The target was a stonustoxin subunit beta-like protein from Euteleosteomorpha, possibly a single domain of it. Its site comprised an exposed strand at the start of the chain, a neighbouring aromatic patch and a few acidic residues.

Target sequence: MLMKLYFFLPSDAHELILDPNTAHKNLCLSEENRKVTWGEEKQSYRRHPERFDQCPQVLCEQSLDGCCYWEVEVTEPFNIGVTYKPTRRSGDVDDCKLGCNDKSWSLICSDEGCYTLHCSQRVNVSSLCQRSSRVGVYLDWPAGSLSFYRVLSSNWVHLHTFRTTFSEPLYPAVELRTHSSALFC

Starting 67-residue minibinder: QEVVELEVDLDDDDEEVFLKIKEKIKKFGEEIIKRLGKNPKKRRLMMIQMQQQMEQLEEYYRRRRRQ

The predicted pose of the binder on its target:
């Protein structure tokens, strides 16, 4: 039986940048909107209907509906993942929180450990063992798979794969807390 | 999004054929990686895809042996 194996070639067109119009006021963007850091002093962002007002979150500008791979240099505690375009941006409620609803999927790491989150359901994964680390995210939107990897200097370690049916384009997203950061590489 | 393909023949369920297919996937992926240059992120994506293809192939042979 003849079988065809397909490989998606990487493209520079998937360079992800953070959308300042969505950023919570405690989140500071830098490095041409590739880096986000949490700050005690609130930013002077203008009002915007897409800005998170209570959840310390920010979205990327790009929506994804193909095969995409990106890496994030992170400092704990962090929550990184993907979401359908959120319709609710106000309040400190599950509908706004990354991984706490049926529209988002994420990886959370802190000094209490690491777990993935979807519909507020946790799946424990290997700790990153360091406060600062590099995480790889592989989205295969047509196949309905989202995978997280820990990236080391000469190796990578699979953390978790979500398998589902995606129905909308997905936005990469970040939630930060005090002393944390994320850099889209 | 650019996609490339590799065609393999699954007509033998011998372990020797399975090993030859794995080597073919490895050689194909290495040739693609040469075209990607030294970008570590692009190389990791290609290696992840190679691993996923090999895992799918292993599962195919496991199911076939149970039939």
């Amino acid at each position: 039986m003849l079988m065809k194996l397909y490989f998606f070639l990487p493209s520079d067109a998937h360079e992800l940048i953070l959308d300042p119009n969505t950023a919570h006021k405690n989140l500071c963007l830098s490095e041409e909107n590739r880096k986000v850091t949490w700050g005690e002093e609130k930013q002077s962002y203008r009002r915007h209907p897409e800005r998170f007002d209570q959840c310390p979150q920010v979205l990327c500008e790009q929506s994804l509906d193909g095969c995409c791979y990106w890496e994030v240099e992170v400092t704990e505690p962090f929550n990184i993942g993907v979401t359908y375009k959120p319709t609710r941006r106000s309040g400190d409620v599950d509908d706004c929180k990354l991984g706490c609803n049926d529209k988002s999927w994420s990886l959370i790491c802190s000094d209490e450990g690491c777990y993935t989150l979807h519909c507020s359901q946790r799946v424990n994964v290997s700790s990153l063992c360091q406060r600062s680390s590099r995480v790889g995210v592989y989205l295969d939107w047509p196949a309905g798979s989202l995978s997280f990897y820990r990236v080391l200097s000469s190796n990578w370690v699979h953390l978790h794969t979500f398998r589902t049916t995606f129905s909308e384009p997905l936005y990469p997203a970040v939630e930060l807390r005090t002393h944390s950061s994320a850099l889209f590489c | 999004q650019e996609v490339v393909e590799l065609e393999v023949d699954l007509d033998d369920d011998d372990e020797e054929v399975f090993l030859k297919i794995k080597e073919k996937i490895k050689k194909f992926g290495e040739e693609i990686i040469k075209r990607l240059g030294k970008n570590p992120k692009k190389r990791r994506l290609m290696m992840i895809q190679m691993q996923q293809q090999m895992e799918q192939l292993e599962e195919y042979y496991r199911r076939r042996r149970r039939q």

The binder paired its strand with the target's Met1 to Leu9 stretch, while its two helices covered nearby side chains. All structures and binding outcomes here came from computation, and none was measured. Each trial edited the parent sequence, the best binder so far, and was compared with it.

Trial 1 made Leu45Met in the second helix, which was predicted to boost binding. Leucine had touched target Pro10, Tyr69 and Tyr138. Methionine kept these and added target Phe8 and Cys67, probably because its longer, flexible chain reached further across the hydrophobic surface. The edit was kept.

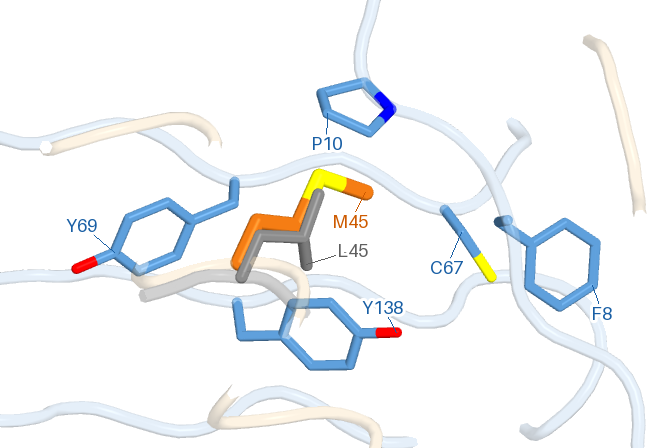
Leu45Met beside target Phe8, Pro10, Cys67, Tyr69 and Tyr138, with the old side chain gray, the new one orange and target residues blue. Only one of the repeated predictions is pictured each time, with dashes for its possible hydrogen bonds; some don't hold up in repeat predictions, and the text doesn't count them.

Trial 2 combined Glu2Phe, Leu6Ser and Ile48Phe, and predicted binding diminished. Positions 2 and 6 lost their backbone hydrogen bonds to target Leu9 and Leu5, while Phe48 met the same aromatics as isoleucine had. Looser strand pairing was a plausible cause, and the parent sequence stayed.

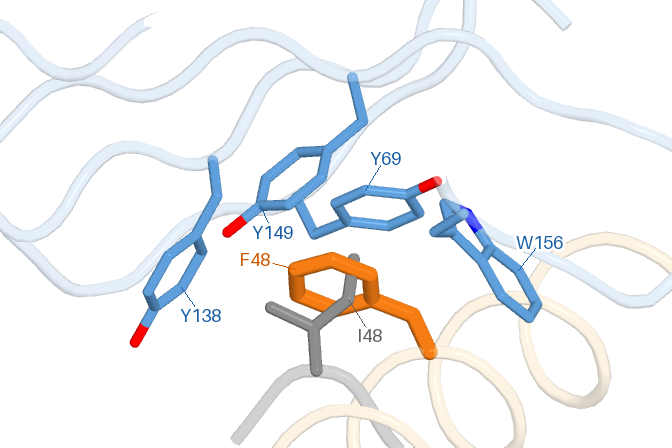
Ile48Phe among target Tyr69, Tyr138, Tyr149 and Trp156.

In trial 3, Gln53Asn in the second helix was predicted to boost binding and was adopted. The shorter amide still hydrogen-bonded to the backbone of target Tyr6 and touched target Leu5, but left target Phe7, which binder Met50 now contacted. Binder Gln49 also gained a hydrogen bond to target Tyr138, suggesting that the smaller residue let the helix settle better.

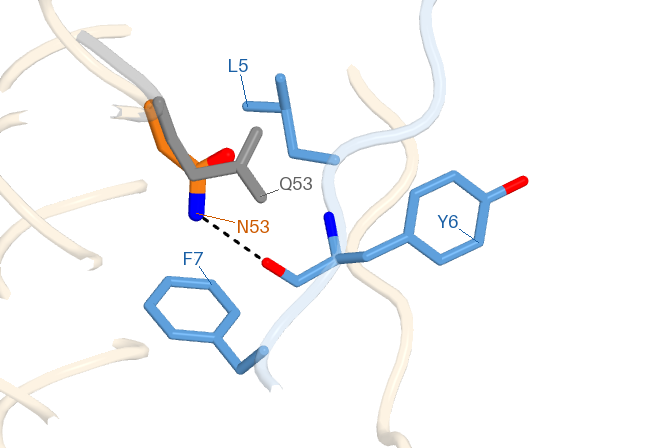
Gln53Asn beside target Leu5, Tyr6 and Phe7.

Glu5Asp, Leu6Asn and Met47Phe, in trial 4, sharply diminished predicted binding and were discarded. Asp5 formed a salt bridge with target Lys4, Asn6 retained the backbone bond to target Leu5, and Phe47 touched target Trp156 as methionine had. These contacts explained little, though aspartate and asparagine both tend to be poor strand formers.

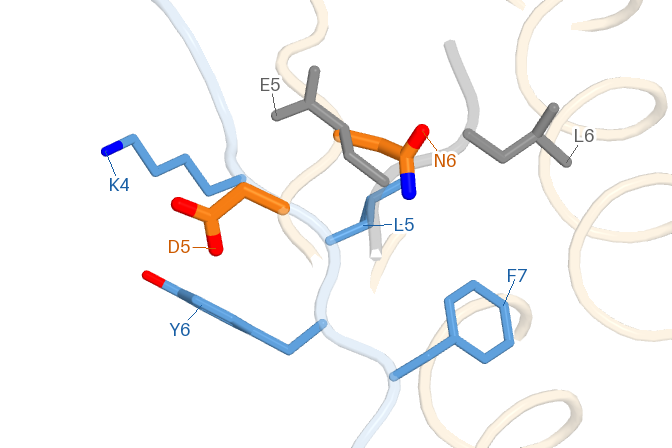
Glu5Asp and Leu6Asn opposite target Lys4 to Phe7.

Trial 5 introduced Glu5Pro, Leu6Arg and Lys42Asn. The set was predicted to diminish binding greatly and was dropped. Pro5 lost contact with target Tyr6, Arg6 lost the backbone bond to target Leu5, and neutral Asn42 gave up the salt bridge to target Asp12. Proline may have distorted the strand, but no edit could be blamed individually.

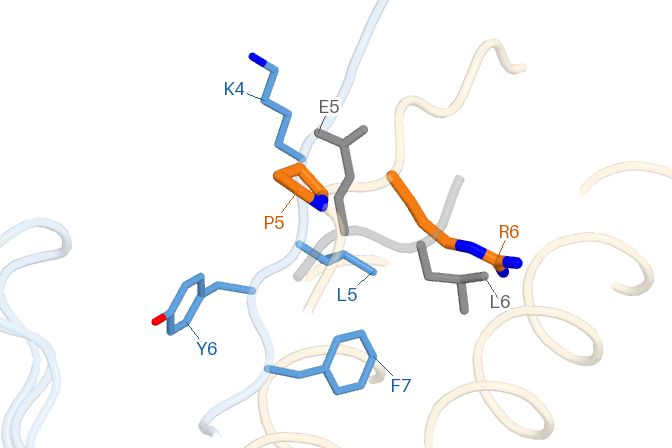
Glu5Pro and Leu6Arg opposite target Lys4 to Phe7.

With Glu5Asp, Glu7Asp and Gln49Met in trial 6, predicted binding fell steeply, so the parent sequence was retained. Asp5 formed a salt bridge with target Lys4, but Asp7 lost most of glutamate's contact with target Leu2 and Lys4. Met49 preserved the aromatic packing yet lacked the amide that had bonded to target Tyr138 and the backbone of target Phe8. Both losses may have mattered.

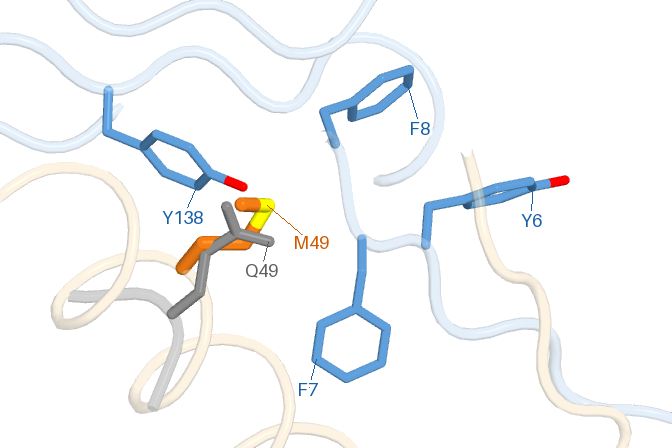
Gln49Met beside target Tyr6, Phe7, Phe8 and Tyr138.

Trial 7 changed the second helix through Lys41Ser, Ile48Phe and Gln52Met, together predicted to boost binding. Ser41 exchanged lysine's broad contacts, including a salt bridge to target Glu15, for a hydrogen bond to that glutamate. Phe48 kept isoleucine's aromatic neighbours, and Met52 rested against target Tyr149, which glutamine had only grazed. Fuller hydrophobic coverage may have outweighed the losses. All three were carried forward.

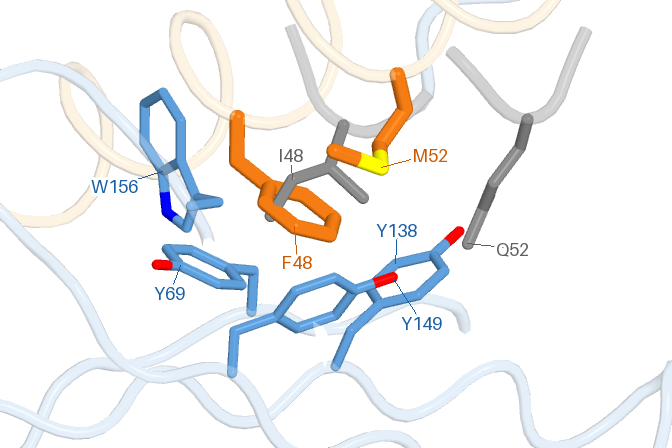
Ile48Phe and Gln52Met against target Tyr69, Tyr138, Tyr149 and Trp156.

A boost in binding was predicted for trial 8's Phe28Leu, Lys42Arg and Met47Glu, which joined the parent sequence. Leu28, in the first helix, maintained contact with target Phe7, and position 47 stayed marginal to target Trp156. Lysine had formed a salt bridge with target Asp12, whereas arginine also reached target Glu15. Its broad charged group offered a likely explanation, though it was not tested alone.

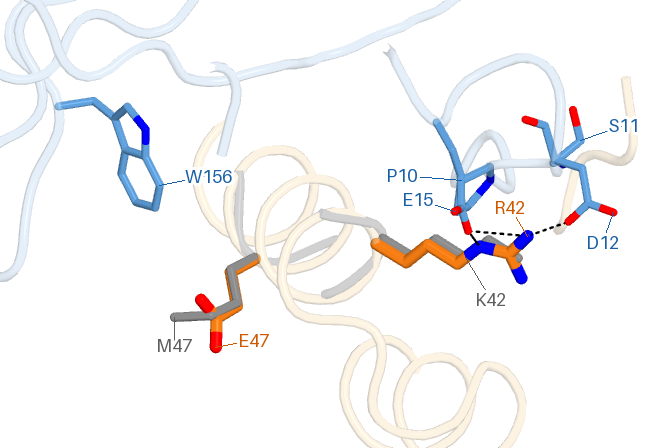
Lys42Arg and Met47Glu with target Pro10, Ser11, Asp12, Glu15 and Trp156.

Trial 9 placed Glu2Thr, Val4Phe and Leu6Pro in and just before the strand, and was predicted to diminish binding severely. All three positions lost steady contact, including their backbone bonds to target Leu9, Phe7 and Leu5. Proline has no amide hydrogen to donate, which probably contributed. The edits were set aside.

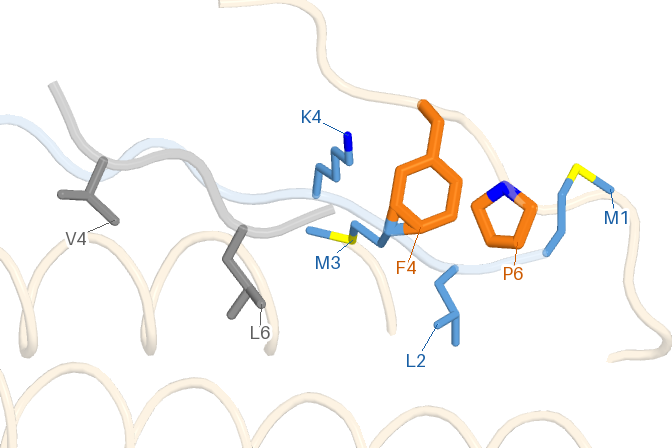
Val4Phe and Leu6Pro with target Met1 to Lys4, the old binder overlaid on the new pose.

Met45Phe, in trial 10, left predicted binding essentially unchanged. The ring touched target Phe8, Pro10, Cys68 and Tyr69 just as methionine did, suggesting room for either large hydrophobic residue. Methionine stayed.

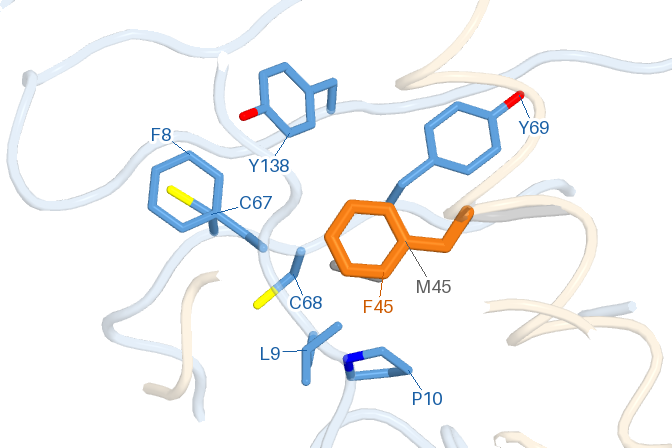
Met45Phe near target Phe8 to Pro10, Cys67 to Tyr69, and Tyr138.

Trial 11 brought together Leu10Trp, Ile32Leu and Tyr60Glu, which were predicted to boost binding and were kept. Trp10, just past the strand, retained the backbone bond to target Met1 and the packing against target Met1 and Met3. Leu32 still touched target Phe7 and Leu9, while Glu60 held target Met3 but lost target Met1. The large indole may have covered these methionines better, although the contacts did not establish why the combination helped.

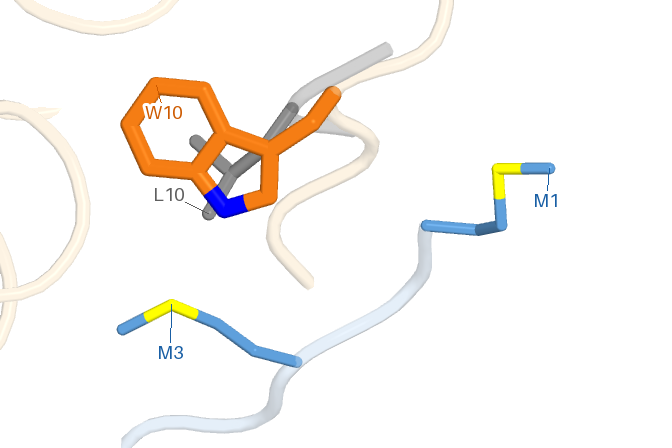
Leu10Trp against target Met1 and Met3.

For Leu6Val, Ile25Val and Arg43Gln in trial 12, predicted binding dropped sharply. Val6 lost both the backbone bond and the packing with target Leu5, barely reaching target Met3 instead. Val25 still touched target Leu5, and position 43 had no stable contact before or after. The strand appeared displaced, and the set was rejected.

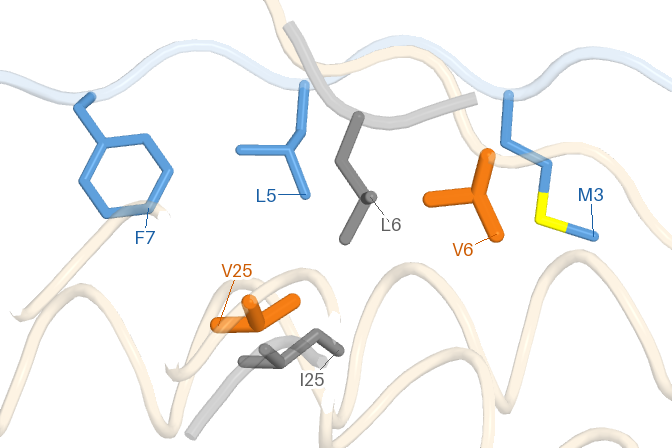
Leu6Val and Ile25Val with target Met3, Leu5 and Phe7, the old binder overlaid on the new pose.

Trial 13 tested Leu6Val alone, which was predicted to diminish binding greatly and was not kept. Position 6 again left target Leu5, and binder Gln1 and Trp10 lost hydrogen bonds at opposite ends of the pairing. This edit thus sufficed to unsettle the modelled strand. Valine normally suits strands, so leucine's length or shape probably mattered.

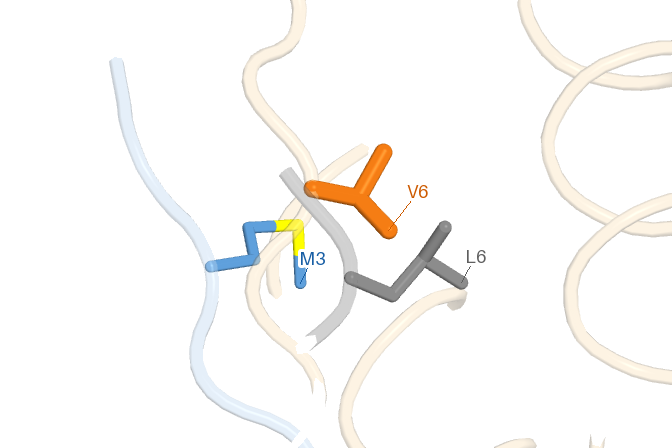
Leu6Val near target Met3, the old binder overlaid on the new pose.

In trial 14, Leu6Val with Trp10Met and Glu23Arg diminished predicted binding, leaving the parent sequence in place. Here Val6 kept its bond and packing with target Leu5 and added target Phe7, so valine did not always break the pairing. Met10 kept its backbone bond but lost tryptophan's packing on target Met1, a possible cost. Position 23 remained outside the interface.

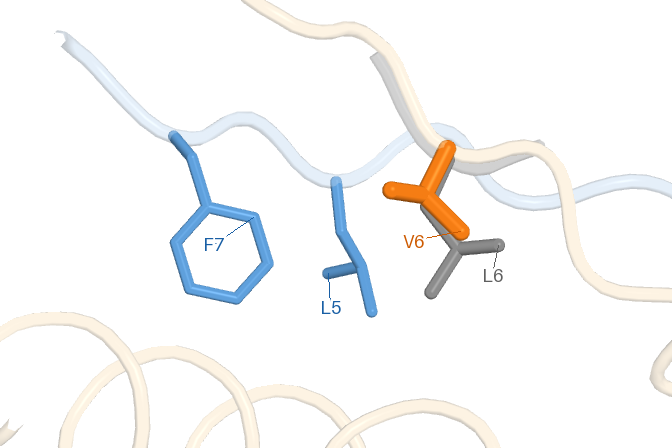
Leu6Val beside target Leu5 and Phe7.

Trial 15 made Glu2Phe, Glu5Phe and Glu47Ala, for a large predicted loss of binding. Phe2 stayed paired with target Leu9, and Ala47 gained closer contact with target Trp156. However, Phe5 could not maintain the salt bridge to target Lys4, and binder Gln1 lost its bonds to the backbones of target Leu9 and Cys67. Either loss may have contributed, and the edits were discarded.

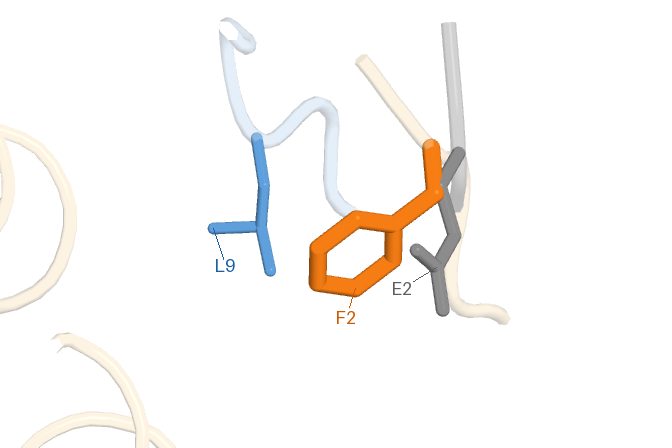
Glu2Phe beside target Leu9, the old binder overlaid on the new pose.

The best design was the one from trial 11, with a confidently modelled interface and far better predicted binding than the start.

Final sequence: QEVVELEVDWDDDDEEVFLKIKEKIKKLGEELIKRLGKNPSRRRMMEFQMQMNMEQLEEEYRRRRRQ

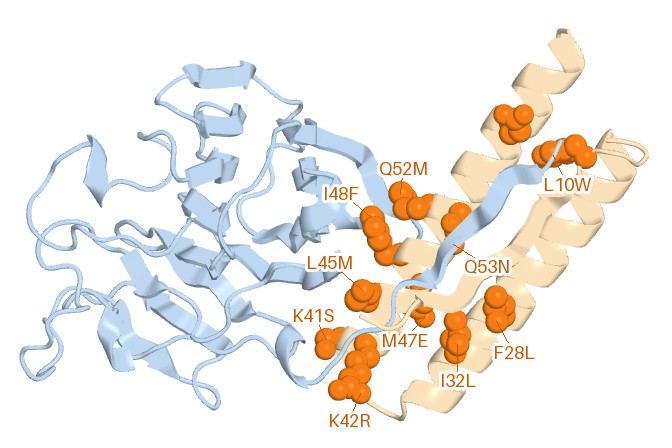
The final complex, with the target pale blue, the binder pale orange and side chains that differ from the start as orange spheres.

Overall, the predictions favored an intact binder strand, with positions 2, 4, 6, 8 and 10 hydrogen-bonded to the target backbone. They favored leucine at 6 and, less certainly, glutamate at 5 opposite target Lys4. Every trial altering either position fared worse, though only Leu6Val was isolated. Proline or aspartate substitutions in this strand appeared only in losing combinations.

On the second helix, the predictions favored methionine or phenylalanine at binder position 45 and the short amide of asparagine at 53. Support from combined edits extended to Phe48 and Met52 over the target's aromatic patch, Arg42 between target Asp12 and Glu15, and Trp10 against the target's first methionines. The best model also kept hydrophobic binder residues 25, 28 and 32 over target Leu5, Phe7 and Leu9. Polar anchors such as binder Gln49 appeared worth preserving amid this hydrophobic packing.